# A nanobody against bacterial acylphosphatase

Target, a bacterial acylphosphatase: MITRFRLHIQGKVQGVFYRKSAQIHALSLNLKGWVRNLPDGSVEAEIEGDPEACQAMIQWCRQGPPMAQIRDVAVEEIPVCGDTQFIVRK

Starting nanobody, numbered sequentially along the chain: EVQLVESGGGLVQAGESLRLSCAASGSLFNIFMTGWYRQPPGKQREGVAAIFIGDDIDYAESVKGRFAISKANAKNTVYLQMNSLRPEDTAVYYCKVDTASASYWGQGTQVTVSS

The two are predicted to dock like this:
Amino acid sequence: MITRFRLHIQGKVQGVFYRKSAQIHALSLNLKGWVRNLPDGSVEAEIEGDPEACQAMIQWCRQGPPMAQIRDVAVEEIPVCGDTQFIVRK
Amino acid sequence: EVQLVESGGGLVQAGESLRLSCAASGSLFNIFMTGWYRQPPGKQREGVAAIFIGDDIDYAESVKGRFAISKANAKNTVYLQMNSLRPEDTAVYYCKVDTASASYWGQGTQVTVSS
């Protein structure tokens, strides 16, 4: 019923409103977890919720906001952790 | 049923201006991004300008200072003012609206800039 994934998004993905867009999309799909910028210029996220909603979110992450240029999205299923929000982390 | 309809494209000379419009034919709710993409001949579609929820605006580097995106919420319309046009701006321009439930694309409008 509930799944969780870790995402590592590489490309031109910082400074393009990726985290804001990801948070809005995840909330619209009723997903929990978080998204953050990494020091190497990539974005990391964890998403938790309904399996179909998680797959929709992963597909959106491959596109991103209009000015993003996505090189790769690595996806790993991980144990559920019971998040109650979807936040932008520092 | 919602459709996005672009207008305002055409053939112009370098240095001239065009204003594109994108109007929705029905009601859209929970809009979080409205933007313009373009597809130059033989190239992939690329983002041009976007307005996000909260009124943050982003532009592609190649159009900053020349293009301006705006919206008229009462008319469900988004605009792209394109000034100082160059031949490399030649493309089919598409509007896109992202809502909480779906993404919508327009059919595209051709902009051709001759030197």

All structures and changes in binding described here were computed, not measured.

## 1. Ala50→Trp + Phe52→Trp

In the binder's CDR2, Ala50 lay against target Pro66, and Phe52 against target Phe17, Pro65 and Pro66. The variant was predicted to bind far less strongly than the baseline, here the starting design. It had no reliable pose. Two bulky indoles may have crowded the target's loops, though neither was tested alone.

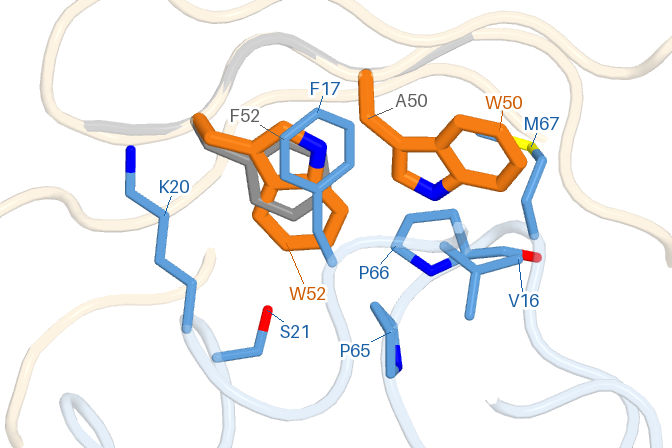
Ala50→Trp + Phe52→Trp, laid onto the baseline pose near target Phe17, Pro65 and Pro66, with old side chains gray, new ones orange and target residues blue. These views use one predicted model apiece and draw its polar contacts as dashes; the text goes by what most predictions agree on, which may be fewer bonds.

## 2. Asp56→Trp

Asp56, in CDR2, touched target Phe17 and formed a salt bridge with target Lys20. The mutation sharply decreased predicted affinity. No dependable pose emerged, but tryptophan cannot pair with lysine's charge as a carboxylate does, and its bulk may have added to the cost.

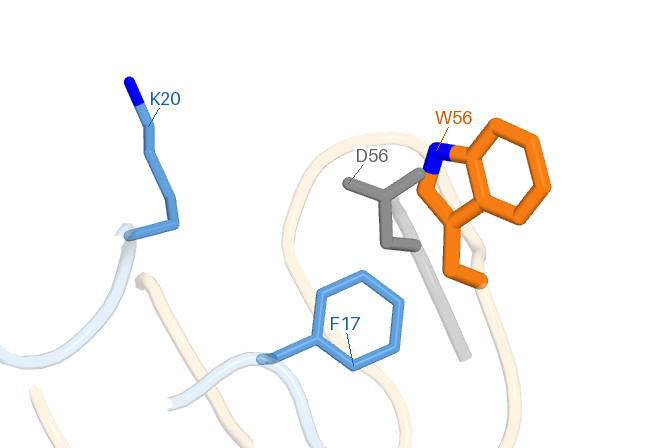
Asp56→Trp beside target Phe17 and Lys20.

## 3. Phe32→Leu + Ile53→Leu

Phe32, in CDR1, rested on Ile24 and His25 of a target helix, while the backbone of Ile53, in CDR2, hydrogen-bonded to target Lys20. This variant was expected to bind more tightly and became the baseline.

Leu32 kept both contacts and added target Ser28. Leu53 gave up the hydrogen bond but packed against target Ile24. The leucines probably fitted the helix surface better, although their contributions could not be separated.

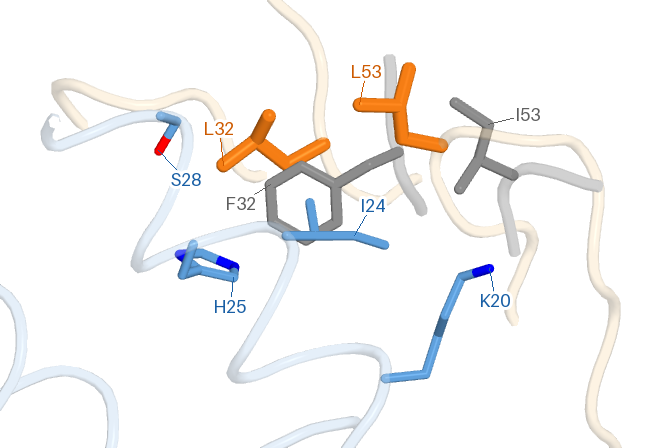
Phe32→Leu + Ile53→Leu beside target Lys20, Ile24, His25 and Ser28.

## 4. Ala50→Pro

The methyl group of binder Ala50 met target Pro66. With proline there, computed affinity came out far behind the baseline. Pro50 still touched Pro66, but binder Asp58 lost target Met67. Proline restricts the backbone and lacks an amide hydrogen, so it may have distorted the strand leading into CDR2.

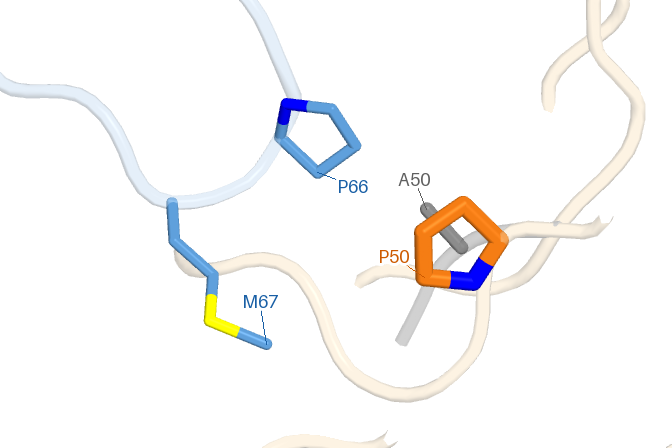
Ala50→Pro beside target Pro66 and Met67.

## 5. Leu32→Phe + Phe52→Thr

Binder Leu32 covered target Ile24, His25 and Ser28, while Phe52 bridged target Phe17, Pro65 and Pro66. The result was a much looser binder in the prediction.

Phe32 exchanged Ser28 for target Ser21 and Trp60, and Thr52 retained only Phe17. Binder Leu53 lost target Ile24, although binder Met33 gained target Pro65 and Ala100 settled against target Ser28. Removing an aromatic ring from the prolines plausibly hurt, as may the rearranged helix contacts.

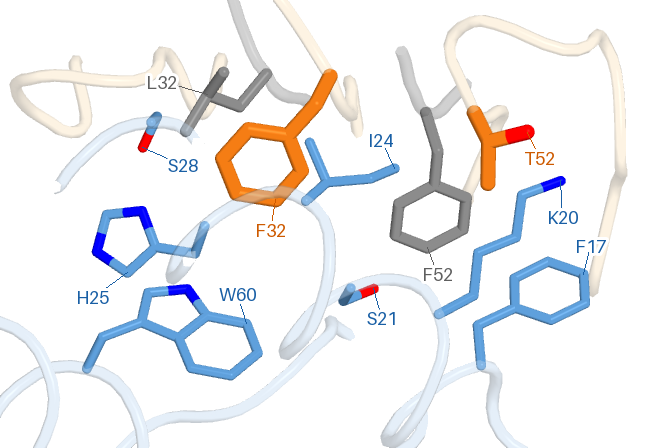
Leu32→Phe + Phe52→Thr near target Phe17, Ser21, Ile24, His25, Ser28 and Trp60.

## 6. Leu53→Pro + Tyr59→Ser

In CDR2, Leu53 leaned on target Ile24 and Tyr59 only grazed target Met67. Predicted binding deteriorated. Pro53 and Ser59 preserved those contacts, leaving the decline unexplained, though altered loop geometry was a possibility.

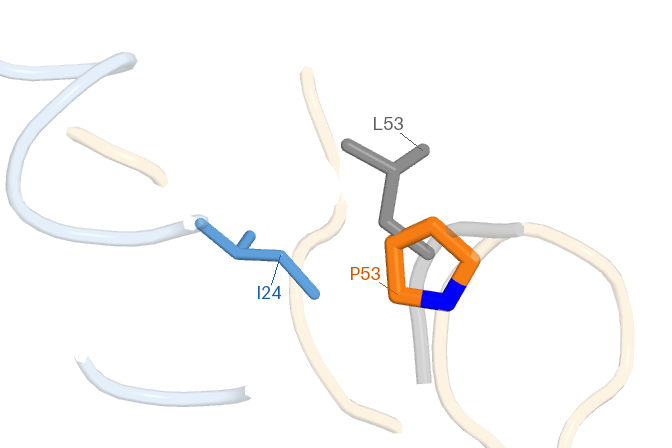
Leu53→Pro beside target Ile24.

## 7. Leu32→Ile

Binder Leu32 spanned target Ile24, His25 and Ser28. The isoleucine variant was modelled as binding much less strongly. Ile32 held the first two residues but missed Ser28. Because these isomers are similarly hydrophobic, shape was the likely cause: isoleucine branches closer to the backbone.

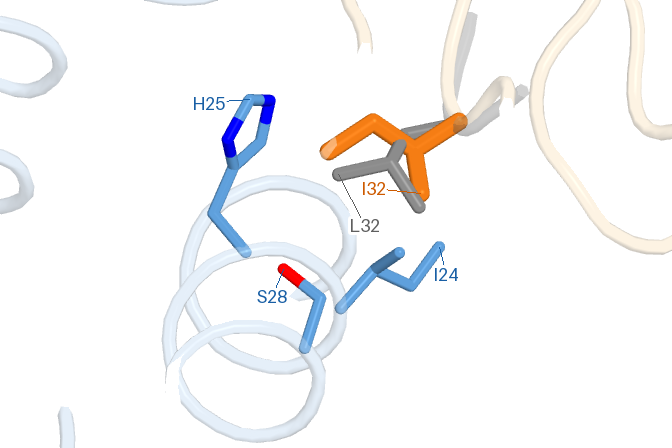
Leu32→Ile beside target Ile24, His25 and Ser28.

## 8. Leu28→Ile + Leu53→Asn

Binder Leu28, in CDR1, had no lasting target contact, whereas Leu53 packed against target Ile24. Together the mutations decreased predicted affinity. Ile28 remained unengaged and Asn53 only brushed Ile24, although binder Ala100 gained packing on target Leu29. A polar amide may have been a poorer partner for the hydrocarbon of Ile24.

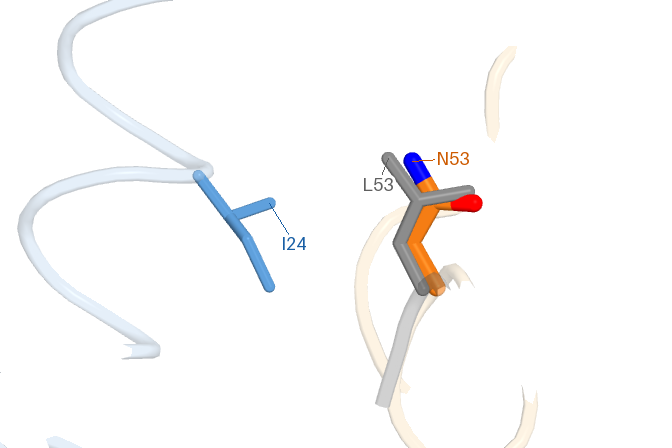
Leu53→Asn beside target Ile24.

## 9. Leu32→Phe + Ala100→Ser

Binder Leu32 contacted target Ile24, His25 and Ser28, and Ala100, in CDR3, lightly touched target Ser28 and Leu29. The variant was expected to bind far less tightly than the baseline.

Phe32 kept only Ile24, and Ser100 merely skimmed Ser28. A new backbone hydrogen bond from binder Leu53 to target Lys20 apparently did not offset the reduced coverage of the helix.

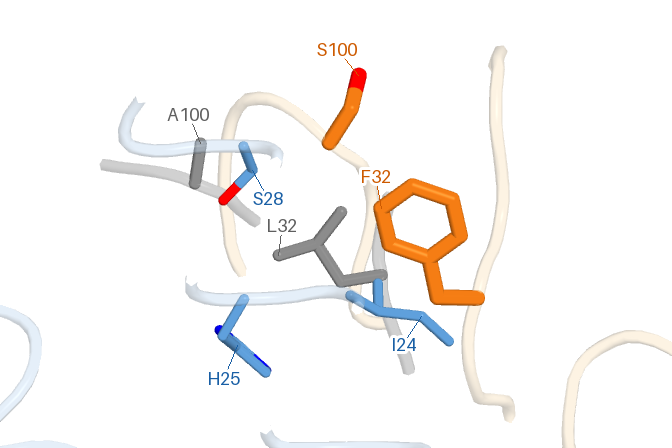
Leu32→Phe + Ala100→Ser beside target Ile24, His25 and Ser28.

## 10. Leu32→Met

Here methionine replaced binder Leu32 against target Ile24, His25 and Ser28. Computed affinity came out behind the baseline. Met32 touched only Ile24, suggesting that a flexible, unbranched chain covered the helix less well than leucine's forked tip.

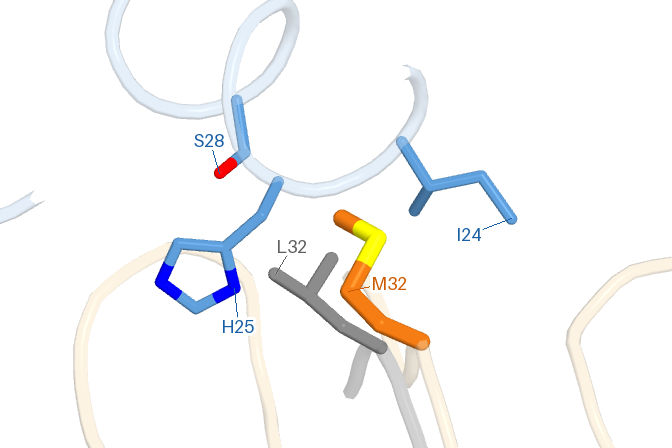
Leu32→Met beside target Ile24, His25 and Ser28.

## 11. Asp58→Thr + Asp98→Gln

Asp58, in CDR2, lay against target Phe17 and Met67, while Asp98, in CDR3, made marginal contact with target His25 and Trp60. The variant was predicted to be a much looser binder, and its placement was uncertain. Two negative charges were removed at once, so any effect of charge could not be separated from shape or assigned to either site.

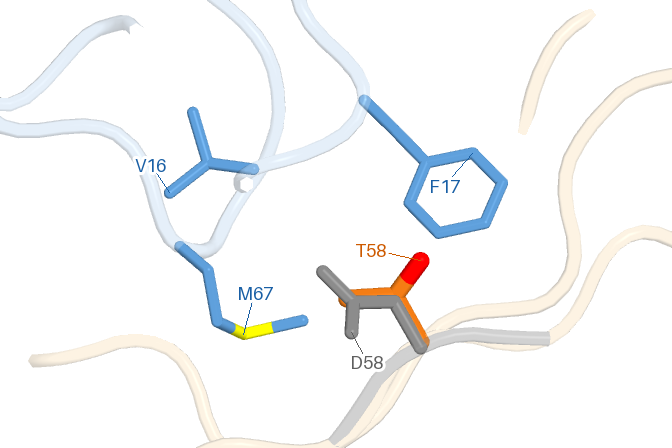
Asp58→Thr, laid onto the baseline pose near target Val16, Phe17 and Met67.

## 12. Leu53→Asn + Asp98→Thr

Binder Leu53 rested on target Ile24, and Asp98 grazed target His25 and Trp60. Modelled binding weakened. Asn53 still packed against Ile24, while Thr98 kept only a faint touch on His25. This decline and that of variant 8 were consistent with a nonpolar preference at position 53, but each involved a second mutation.

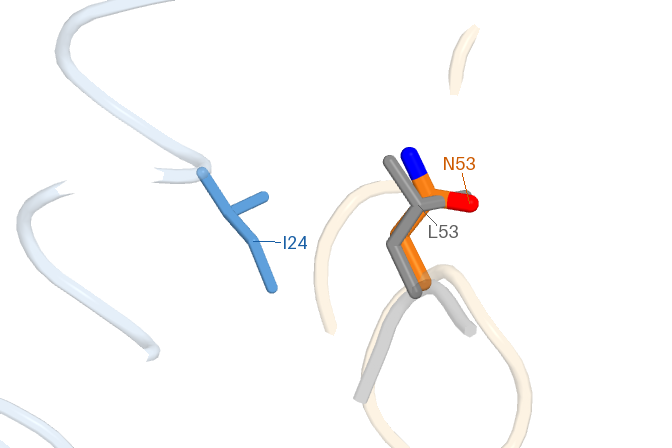
Leu53→Asn beside target Ile24.

## 13. Asp58→Tyr + Thr99→Leu

Binder Asp58 touched target Phe17 and Met67, and Thr99, in CDR3, brushed target His25. The variant bound far less strongly in the prediction. Tyr58 kept Phe17 but lost Met67, and Leu99 gained nothing. The ring may have fitted poorly where the small carboxylate had sat, though Leu99 could also have contributed.

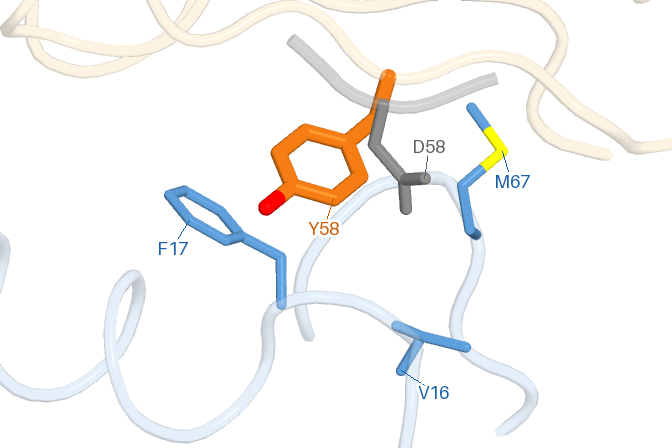
Asp58→Tyr near target Val16, Phe17 and Met67.

## 14. Leu32→Tyr

Binder Leu32 lay across target Ile24, His25 and Ser28. Tyrosine greatly decreased predicted affinity. Tyr32 retained only Ile24, and binder Leu53 lost its own contact with that residue. The larger, rigid ring probably disturbed how both loops met the helix.

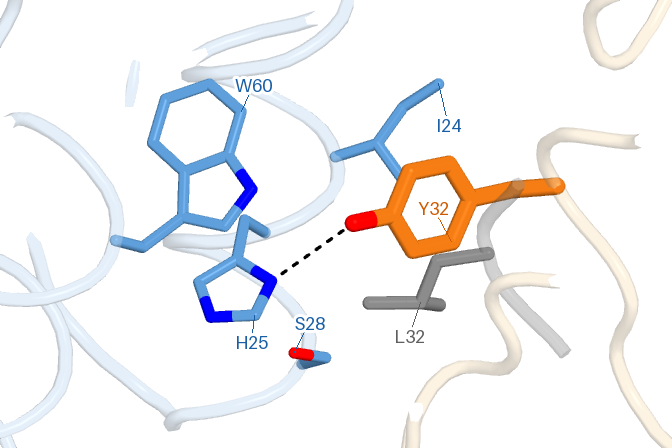
Leu32→Tyr near target Ile24, His25, Ser28 and Trp60.

## 15. Asn30→Pro

Asn30, in the binder's CDR1, made no persistent contact with the target. The variant was expected to bind more tightly and became the baseline, retaining Leu32 and Leu53.

Pro30 also stayed clear of the target, but binder Ala100 now packed against target Leu29. Proline may have steadied CDR1 in a favorable conformation, an indirect effect that the contacts alone could not establish.

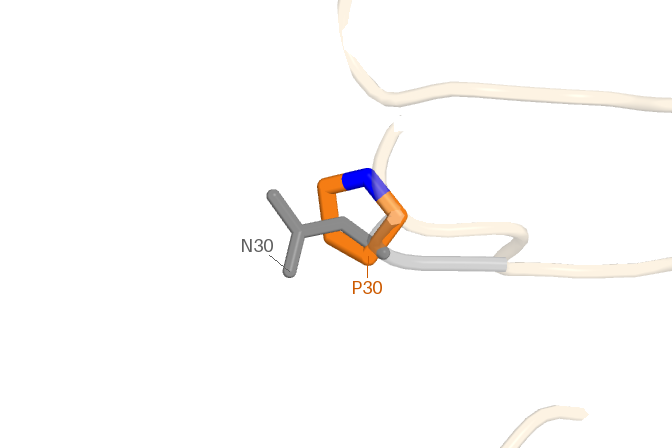
Asn30→Pro, with no target residue close enough to be drawn.

## 16. Pro30→Ser + Gly54→Lys

Neither Pro30 in CDR1 nor Gly54 in CDR2 had a steady target partner. Computed affinity came out far behind the baseline. Ser30 and Lys54 had no such partners either, so contacts offered no explanation. Losing proline's rigidity or glycine's backbone freedom could have reshaped the loops.

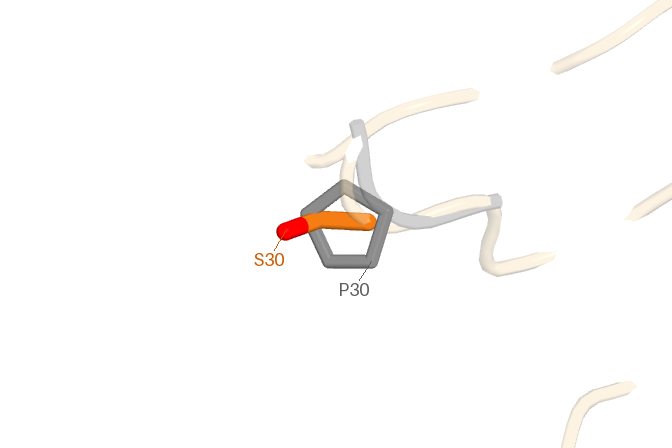
Pro30→Ser, with no target residue close enough to be drawn.

## 17. Leu32→Asp + Asp56→Pro

Binder Leu32 packed against target Ile24, His25 and Ser28, while Asp56 touched target Phe17 and paired with target Lys20. The result was predicted to be a far looser binder, with no trustworthy pose. A charge facing Ile24 and the removal of the salt-bridging carboxylate were both plausible causes.

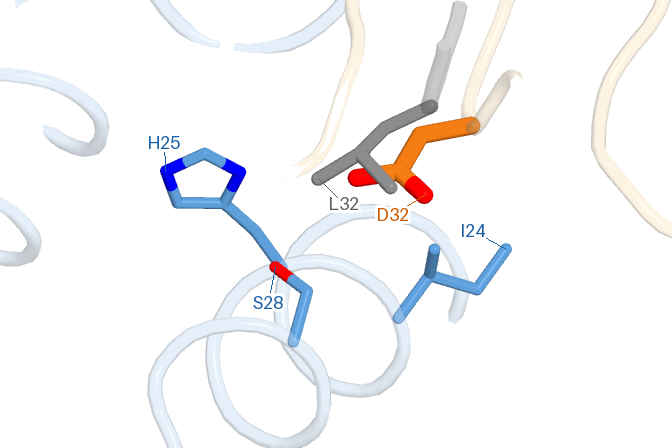
Leu32→Asp beside target Ile24, His25 and Ser28.

## The final design and what the target favored

The best design was variant 15, carrying Asn30→Pro + Phe32→Leu + Ile53→Leu. It was predicted to bind far better than the starting nanobody, with moderate confidence in the modelled interface.

Final sequence: EVQLVESGGGLVQAGESLRLSCAASGSLFPILMTGWYRQPPGKQREGVAAIFLGDDIDYAESVKGRFAISKANAKNTVYLQMNSLRPEDTAVYYCKVDTASASYWGQGTQVTVSS

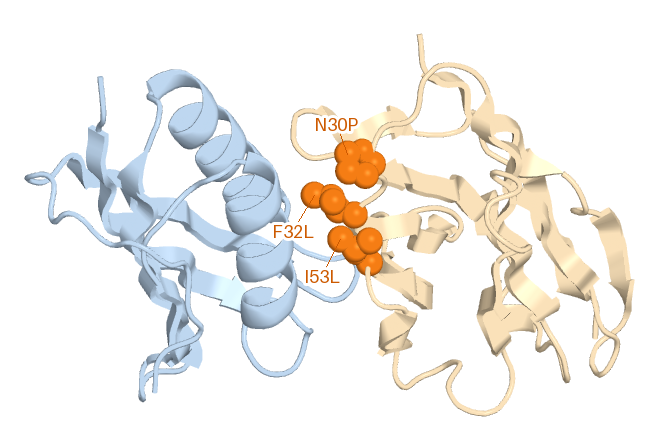
The final complex, with the target pale blue, the binder pale orange and side chains differing from the start as orange spheres.

Against the target helix, the predictions favored leucine at binder position 32, covering Ile24, His25 and Ser28. Isoleucine, methionine and tyrosine each did worse as single mutations, so hydrophobicity alone seemed insufficient. Leucine at position 53 shared target Ile24, although its advantage was seen only in paired mutations. Binder Asp98 lay against target His25, and Ala100 against target Ser28 and Leu29.

At the target's loops, the predictions favored keeping small Ala50 and aromatic Phe52 against Pro66, with Phe52 also covering Phe17 and Pro65. They also favored the binder's aspartates: Asp56 paired with target Lys20, and Asp58 against target Phe17 and Met67. Evidence for positions 52 and 58 came only from double mutants. Binder Met33 and framework Tyr37 touched target Pro66, and Lys96 and Ser103 hydrogen-bonded to target Gln63, but these four were never varied.

Overall, the predictions favored close-fitting side chains, an intact salt bridge and proline at position 30, outside the contact surface. They argued against aromatic rings at positions 32 and 56, proline at 50 and, less certainly, added bulk at 50, 52 and 58.